# Nanobody designs against an antibiotic biosynthesis monooxygenase

Target, an antibiotic biosynthesis monooxygenase from Actinomycetes: MNESSAYVQVATIVAKTGDEDAVGRLLSECVAPSRAEAGVLRYDLARSARDPRRFVVYEVYRDRAARDAHRDSEHVQRLIVGDVLKRAETVEIAPFVPVSELV

Starting nanobody, numbered sequentially: EVQLQASGGGLVQPGGSLRLSCAASGITGTILAMSWYRQAPGKQREVVATIFGSGSTKYQDSVEGRFTISRDMAKNTVYLQMNSLKPEDTAVYFCNALIEGGTVNDYWGQGTQVTVSS

Predicted starting complex, target first:
């Protein structure tokens, strides 16, 4: 039996005033190593066109276990948990289920 | 409600040791990291040591090799073993938890004073 369900999540980060460029650089630095993880199917970073402190990451994982492995990876612990999250005013991480076919 | 209770501070002579404890209660979510910070008079609060949810650790350069952060998962408690204390380690020490529960939030304990003086 093999049932891999794609795990989709959206992280929304609002940087503290004055930290927005540092947050952007750290999030950007995290993109390539995240995309290199075997279980990461999509990892796309965007910055709000209306609020330069606001960032979104659209994340698609092969399954829940792949998402947990990403959280525990060296690059996430160093760049996100150890730095970005200390510069954030708010961080929301929300799970989603796919509605359309994932490409 | 998440509460962090820090304890274990005191007065010690240079070269001495102290062990700080920080017990967390009211956790509804995943602990991403727990950290010890310190703030000396007139200085900014700075991170001293962090233990991540994976169990990996990170230390400020000035304390690496002398301080050890550890945790007891059953008690939701982190410790900071401080050895070879120097006068420049004198500060109020605070524990911090980053917890994911839909949003990610910081939680702070009350400070505990560490004074290293002969």
């Amino acid at each position: 039996m093999n049932e891999s369900s794609a795990y989709v999540q959206v992280a929304t980060i609002v940087a503290k005033t004055g930290d927005e460029d540092a947050v952007g650089r750290l999030l950007s630095e995290c993109v390539a190593p995240s995309r290199a993880e075997a279980g990461v199917l999509r990892y796309d970073l965007a910055r709000s066109a209306r609020d330069p402190r606001r960032f979104v990451v659209y994340e698609v994982y092969r399954d829940r276990a792949a998402r947990d492995a990403h959280r525990d990876s060296e690059h996430v612990q160093r760049l996100i948990v150890g730095d970005v999250l200390k510069r954030a005013e708010t961080v929301e991480i929300a799970p989603f289920v796919p509605v359309s076919e994932l490409v | 409600e998440v509460q962090l209770q820090a304890s274990g501070g005191g007065l010690v002579q240079p070269g001495g040791s102290l062990r700080l404890s920080c017990a967390a209660s009211g956790i509804t979510g995943t602990i991403l990291a727990m950290s010890w910070y310190r703030q000396a008079p007139g200085k900014q609060r700075e991170v001293v040591a962090t233990i991540f949810g994976s169990g990996s650790t990170k230390y400020q350069d000035s304390v690496e090799g002398r301080f050890t952060i550890s945790r007891d998962m059953a008690k939701n408690t982190v410790y900071l073993q401080m050895n070879s204390l120097k006068p420049e380690d004198t500060a109020v020490y605070f524990c911090n938890a980053l917890i994911e529960g839909g949003t990610v939030n910081d939680y702070w304990g009350q400070g505990t004073q560490v004074t290293v003086s002969s």

All structures and binding outcomes were predicted computationally, and none was measured.

## 1. p.Phe52Ile/p.Ser54Arg

In the nanobody's CDR2, Phe52 lay against the target's helical Gln77, Val81 and Gly82, while Ser54 touched target Asp72 and hydrogen-bonded to Gln77. Introducing both mutations greatly weakened predicted binding, leaving the starting design as the incumbent. No reliable pose emerged; ring loss or crowding by arginine may have contributed.

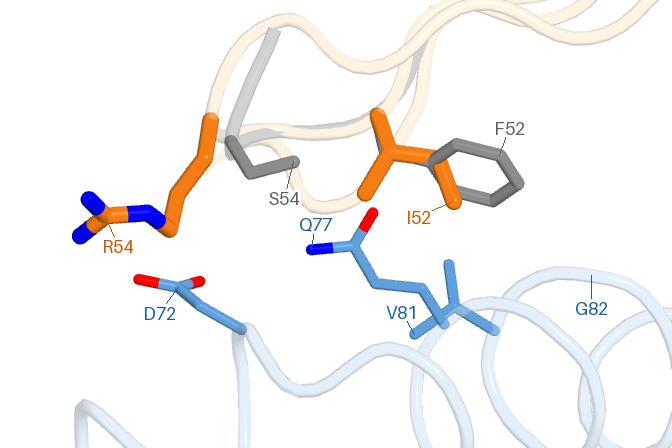
p.Phe52Ile/p.Ser54Arg overlaid on the earlier pose, with old side chains gray, new ones orange, and target Asp72, Gln77, Val81 and Gly82 blue. In every panel, a dashed line is a polar contact in that particular model; the text counts only contacts that most of the models share.

## 2. p.Thr50Ser

Thr50 of CDR2 only grazed target Lys86. The mutant looked like a step backward in the prediction and could not be placed with confidence. So marginal a contact hardly explained the loss.

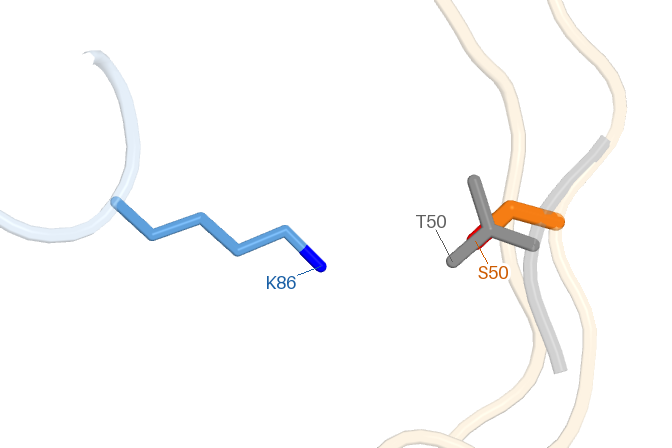
p.Thr50Ser near target Lys86.

## 3. p.Val104Ser

Val104 of CDR3 packed against Val91 and Ile93 of a target strand and hydrogen-bonded to Val91, backbone to backbone. The variant was predicted to perform far worse than the incumbent. Its pose was uncertain, but small, polar serine probably covered this hydrophobic surface poorly.

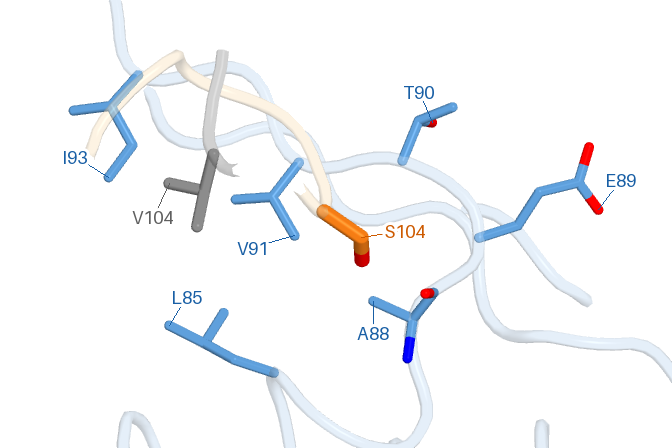
p.Val104Ser overlaid on the earlier pose, near target Leu85, Val91 and Ile93.

## 4. p.Glu100Arg/p.Thr103Val

In CDR3, Glu100 formed a salt bridge with target Arg67 and contacted Ile93, while Thr103 rested on target Glu92. The variant was predicted to associate far less readily than the incumbent. No dependable pose resulted; repulsion between arginines was plausible, though inseparable from the valine's effect.

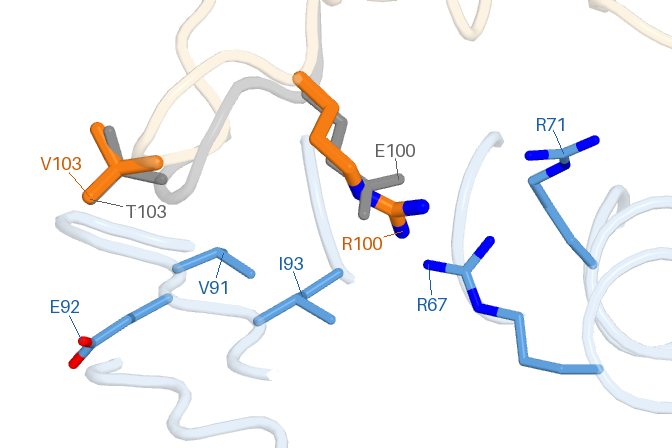
p.Glu100Arg/p.Thr103Val overlaid on the earlier pose, near target Arg67, Arg71, Glu92 and Ile93.

## 5. p.Gly53Ser/p.Gly102Arg

Gly53 of CDR2 had no stable target contact, and Gly102 of CDR3 shared a backbone hydrogen bond with target Ile93. Together the mutations strengthened the predicted interaction, and this design became the incumbent. Arg102 kept the backbone bond, while Ser53 added a hydrogen bond to target Asp72. A hydroxyl meeting a carboxylate was a plausible, though not isolated, source of the gain.

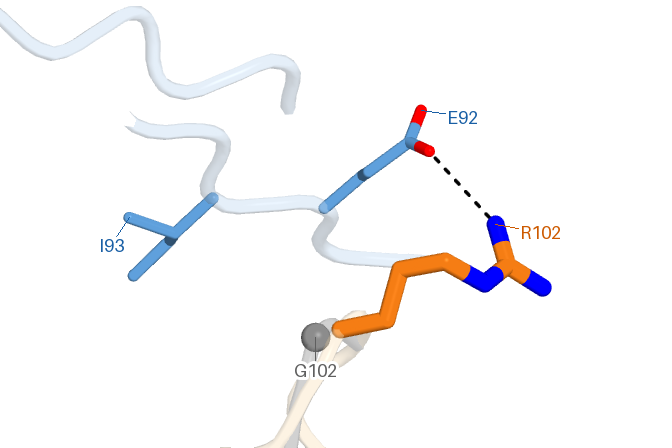
p.Gly102Arg near target Glu92 and Ile93.

## 6. p.Phe52Leu/p.Ser53Leu

Phe52 covered target Gln77, Val81 and Gly82, and Ser53 bonded to target Asp72. Versus the incumbent, predicted binding was far worse, with no credible pose. The leucines offered neither a flat ring nor a hydroxyl, and either absence may have mattered.

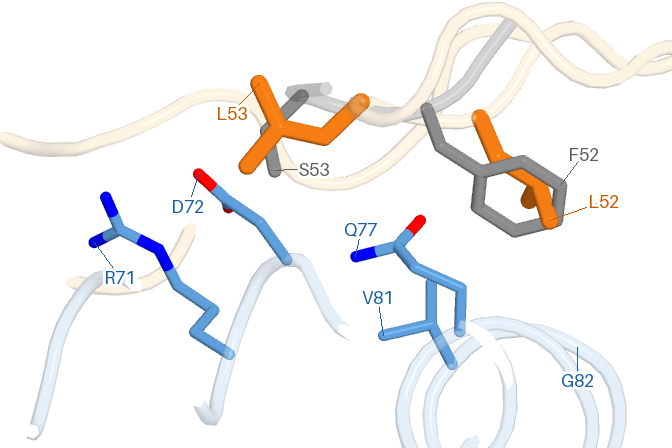
p.Phe52Leu/p.Ser53Leu near target Asp72, Gln77, Val81 and Gly82.

## 7. p.Glu100Leu/p.Arg102His

Glu100 paired with target Arg67 and touched Ile93, whose backbone bonded to the nanobody's Arg102. With both replaced, modelled binding fell sharply. Leu100 still met Ile93 but formed no salt bridge, and His102 merely brushed target Glu92 and Ile93. The missing backbone bond suggested that CDR3 had loosened from the strand.

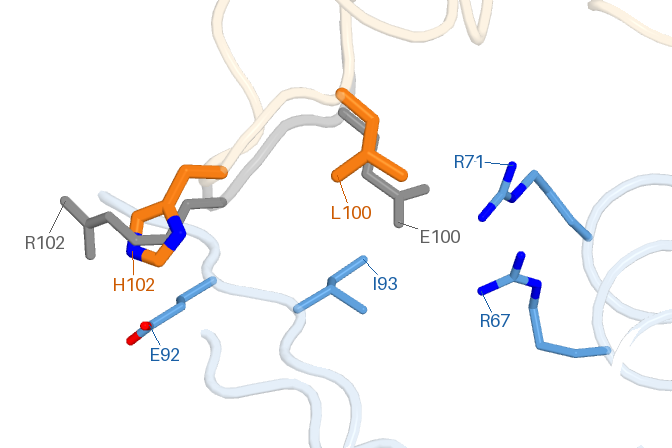
p.Glu100Leu/p.Arg102His near target Arg67, Glu92 and Ile93.

## 8. p.Gly101Glu/p.Val104Leu

In CDR3, Gly101 skimmed target Ile93, while Val104 was paired with target Val91. The double mutant looked like a large setback in the prediction, and its placement was unresolved. The loop may have needed glycine's flexibility, valine's compact, strand-favoring shape, or both.

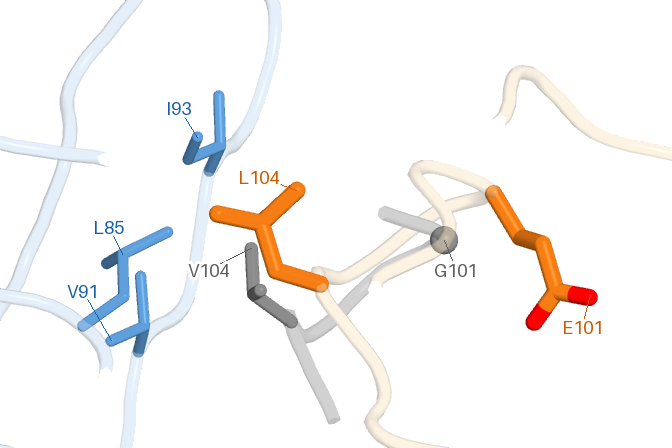
p.Gly101Glu/p.Val104Leu near target Leu85, Val91 and Ile93.

## 9. p.Thr30Arg/p.Leu32Pro

In CDR1, Thr30 lightly touched target Arg71, and Leu32 packed against it. The variant was predicted to perform far below the incumbent and found no convincing pose. Arginine may have been repelled by Arg71, or proline may have distorted the loop.

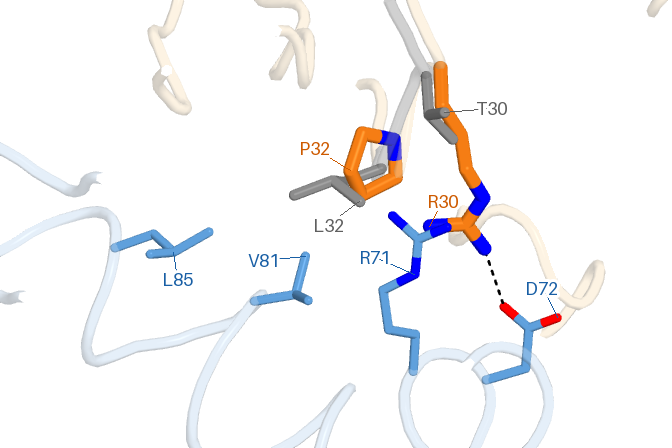
p.Thr30Arg/p.Leu32Pro near target Arg71 and Asp72.

## 10. p.Leu98Ile/p.Glu100Gln

Leu98 of CDR3 lay against target Leu85, and Glu100 engaged target Arg67 and Ile93. The variant was predicted to associate about as readily as the incumbent, which was retained. Ile98 only grazed target Val81 and Leu85, Gln100 kept the Ile93 contact, and the nanobody's Val104 reached Leu85. The salt bridge thus seemed dispensable here, perhaps because glutamine preserved length and polarity.

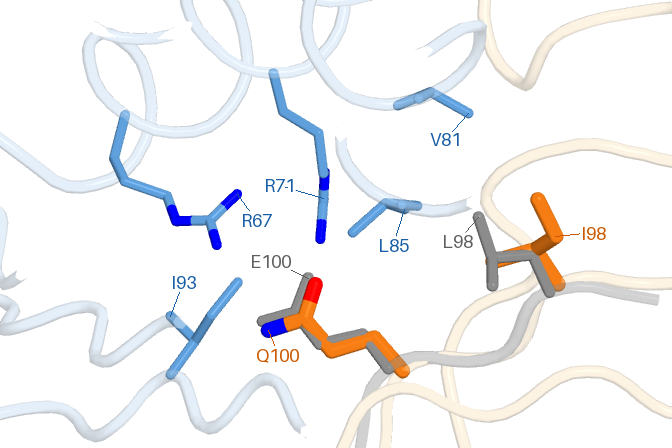
p.Leu98Ile/p.Glu100Gln near target Arg67, Val81, Leu85 and Ile93.

## 11. p.Phe52Tyr/p.Ser53Ala

Phe52 sat on target Gln77, Val81 and Gly82, beside the bond from Ser53 to target Asp72. These mutations weakened the predicted interaction. Tyr52 retained Gln77 and Val81 but not Gly82, and Ala53 scarcely reached Asp72. The lost hydrogen bond was a likely cost, although tyrosine was not assessed separately.

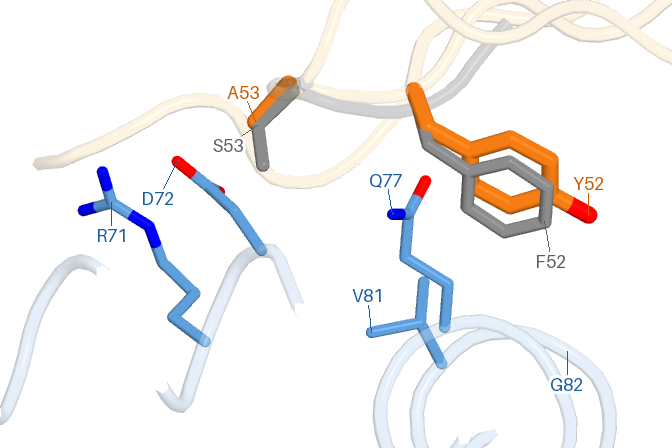
p.Phe52Tyr/p.Ser53Ala near target Asp72, Gln77, Val81 and Gly82.

## 12. p.Ile99Val/p.Arg102Ser

Ile99 of CDR3 made no persistent target contact, and Arg102 bonded to the backbone of target Ile93. Predicted binding matched that of the incumbent, which stayed in place. Val99 remained uninvolved and Ser102 kept the bond, although the nanobody's Phe52 lost target Gly82. Arginine's side chain therefore appeared unnecessary, pointing toward Ser53 as the useful mutation in design 5.

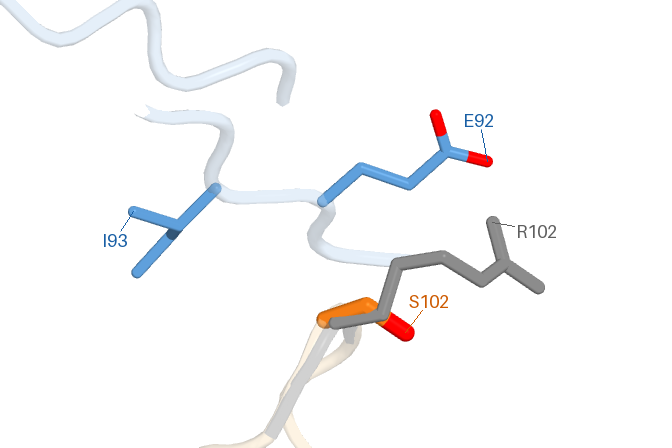
p.Arg102Ser near target Glu92 and Ile93.

## 13. p.Thr103Gly

Thr103 rested against target Glu92. When glycine was introduced, predicted binding weakened. Gly103 made only glancing contact with target Val91 and Glu92, and neighboring Arg102 lost its backbone bond to target Ile93. Branched threonine had probably kept this segment extended for strand pairing.

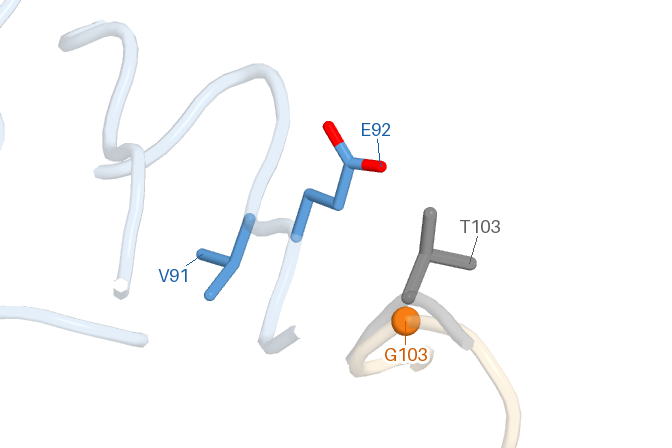
p.Thr103Gly near target Val91 and Glu92.

## 14. p.Phe52Leu/p.Glu100Ser

Phe52 contacted target Gln77, Val81 and Gly82, while Glu100 reached target Arg67 and Ile93. In the prediction, this mutant looked like a major step backward, without a trustworthy pose. Removing the ring had again accompanied a steep loss, although serine's short reach could also have contributed.

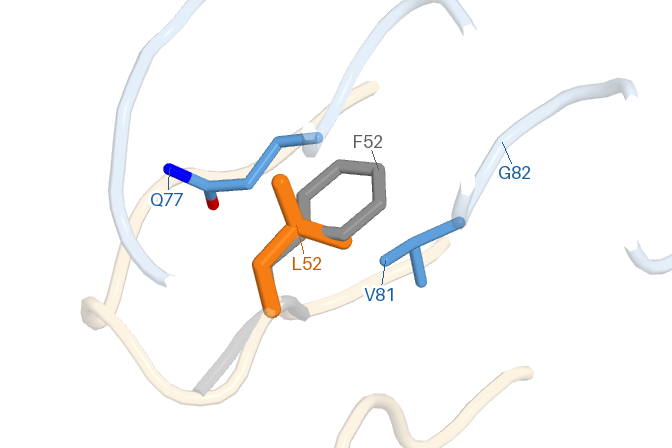
p.Phe52Leu overlaid on the earlier pose, near target Gln77, Val81 and Gly82.

## 15. p.Glu100Lys/p.Gly101Leu

Glu100 was salt-bridged to target Arg67, and both it and Gly101 bordered target Ile93. The variant was predicted to perform much worse than the incumbent and could not be positioned reliably. As in design 4, a positive charge near Arg67 was suspect, but so was replacing the flexible glycine.

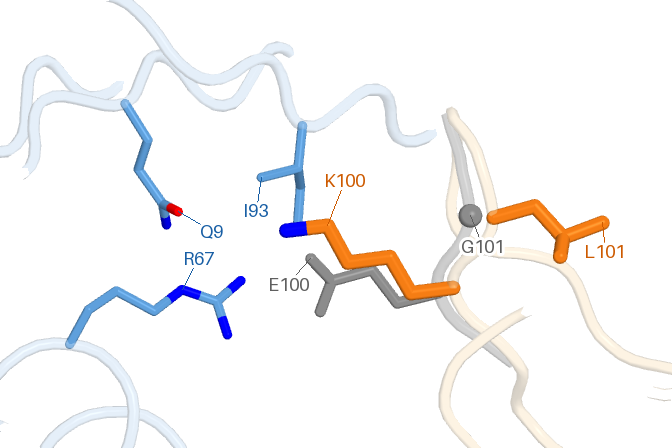
p.Glu100Lys/p.Gly101Leu overlaid on the earlier pose, near target Gln9, Arg67 and Ile93.

## 16. p.Thr30Tyr/p.Phe52Tyr

Thr30 barely reached target Arg71, and Phe52 lay on target Gln77, Val81 and Gly82. The variant was predicted to associate more readily and became the incumbent. Tyr30 packed against Arg71 and hydrogen-bonded to target Asp72, Tyr52 kept Gln77 and Val81, and the nanobody's Glu100 gained a salt bridge with Arg71. Tyrosine plausibly suited position 30 by offering a ring to the arginine and a hydroxyl to the aspartate, though neither mutation was tried alone.

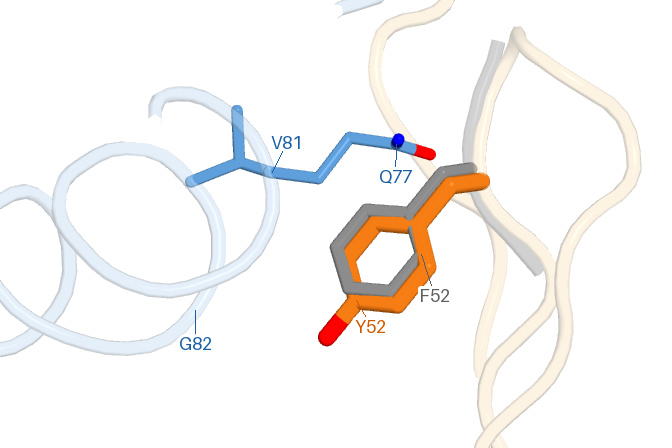
p.Phe52Tyr near target Gln77, Val81 and Gly82.

## 17. p.Tyr52Arg/p.Glu100Asp

Tyr52 covered target Gln77 and Val81, and Glu100 engaged target Arg71 and Ile93. The mutations severely weakened the predicted interaction, leaving no well-defined pose. Arginine may have been a poor substitute for a ring against Val81, and aspartate may have been too short despite its conserved charge.

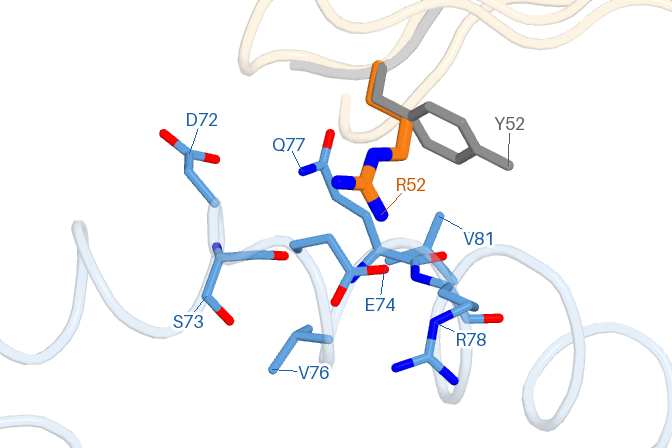
p.Tyr52Arg overlaid on the earlier pose, near target Gln77, Arg78 and Val81.

## 18. p.Tyr30Thr/p.Ser53Gly

Tyr30 lay against target Arg71, and both it and Ser53 hydrogen-bonded to target Asp72. Versus the incumbent, this double reversion was predicted to bind far worse. Thr30 only brushed Arg71, Gly53 made no lasting contact, and Glu100 lost its salt bridge, although Val104 regained packing on target Ile93. Since Tyr52 and Arg102 remained, the result supported the joint importance of Tyr30 and Ser53.

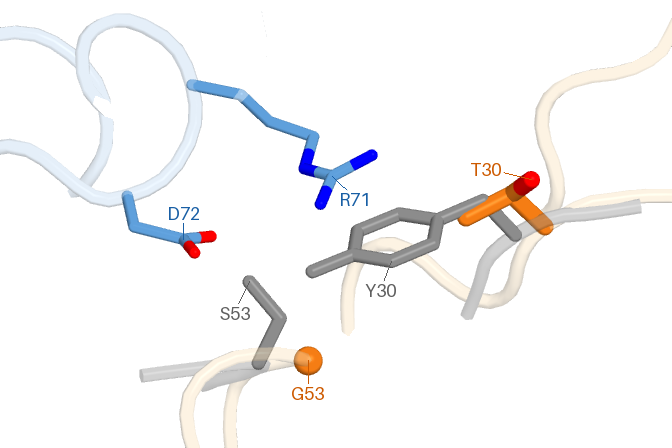
p.Tyr30Thr/p.Ser53Gly near target Arg71 and Asp72.

## 19. p.Leu98Phe

Leu98 packed against target Leu85. Introducing phenylalanine improved predicted binding, and this design became the incumbent. Phe98 contacted both Leu85 and target Lys86, while the nanobody's Val104 gained packing on Leu85 and target Ile93. The larger ring probably filled the space against the helix more completely.

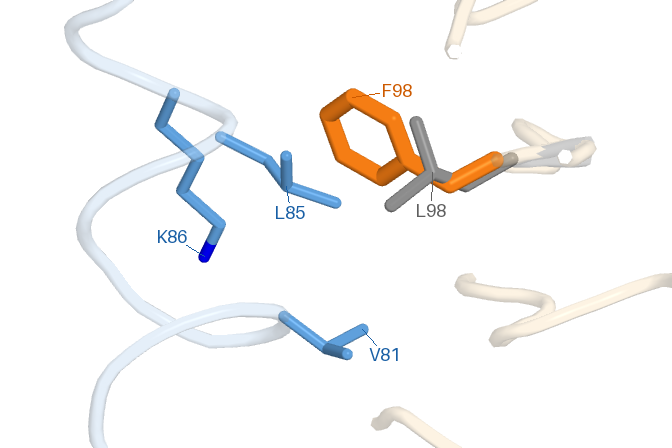
p.Leu98Phe near target Val81, Leu85 and Lys86.

## The resulting interface

Design 19 was the best overall, with a confidently modelled interface and far better predicted binding than the start. It carried p.Thr30Tyr/p.Phe52Tyr/p.Gly53Ser/p.Leu98Phe/p.Gly102Arg.

Final nanobody: EVQLQASGGGLVQPGGSLRLSCAASGITGYILAMSWYRQAPGKQREVVATIYSSGSTKYQDSVEGRFTISRDMAKNTVYLQMNSLKPEDTAVYFCNAFIEGRTVNDYWGQGTQVTVSS

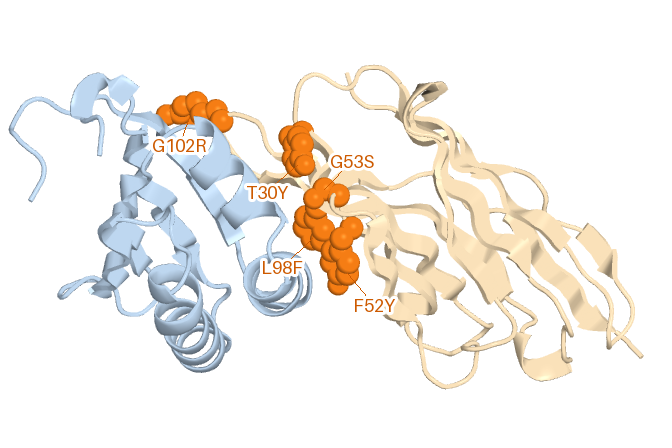
The final complex, with the target pale blue, the nanobody pale orange and side chains differing from the start as orange spheres.

Against the target's helices, the predictions favored aromatic residues at nanobody positions 30, 52 and 98, facing target Arg71, Gln77/Val81 and Leu85/Lys86 respectively, with the nanobody's Leu32 also covering Arg71 and Val81. Hydroxyls complemented this packing: Tyr30 and Ser53 bonded to target Asp72, and Ser54 and Ser56 to target Gln77.

Along the target's Val91–Ile93 strand, they favored backbone pairing through nanobody positions 102 and 104, supported by Thr103 and compact, hydrophobic Val104. Position 102 accepted arginine or serine, and position 100 a long polar residue, glutamate or glutamine.

The predictions disfavored trimming nanobody Thr50 or Thr103 and making position 104 small and polar. Less certainly, because these mutations came in pairs, they argued against losing the ring at 52, replacing Gly101, introducing proline at 32, or placing positive charge at 30 or 100, near the target's arginines.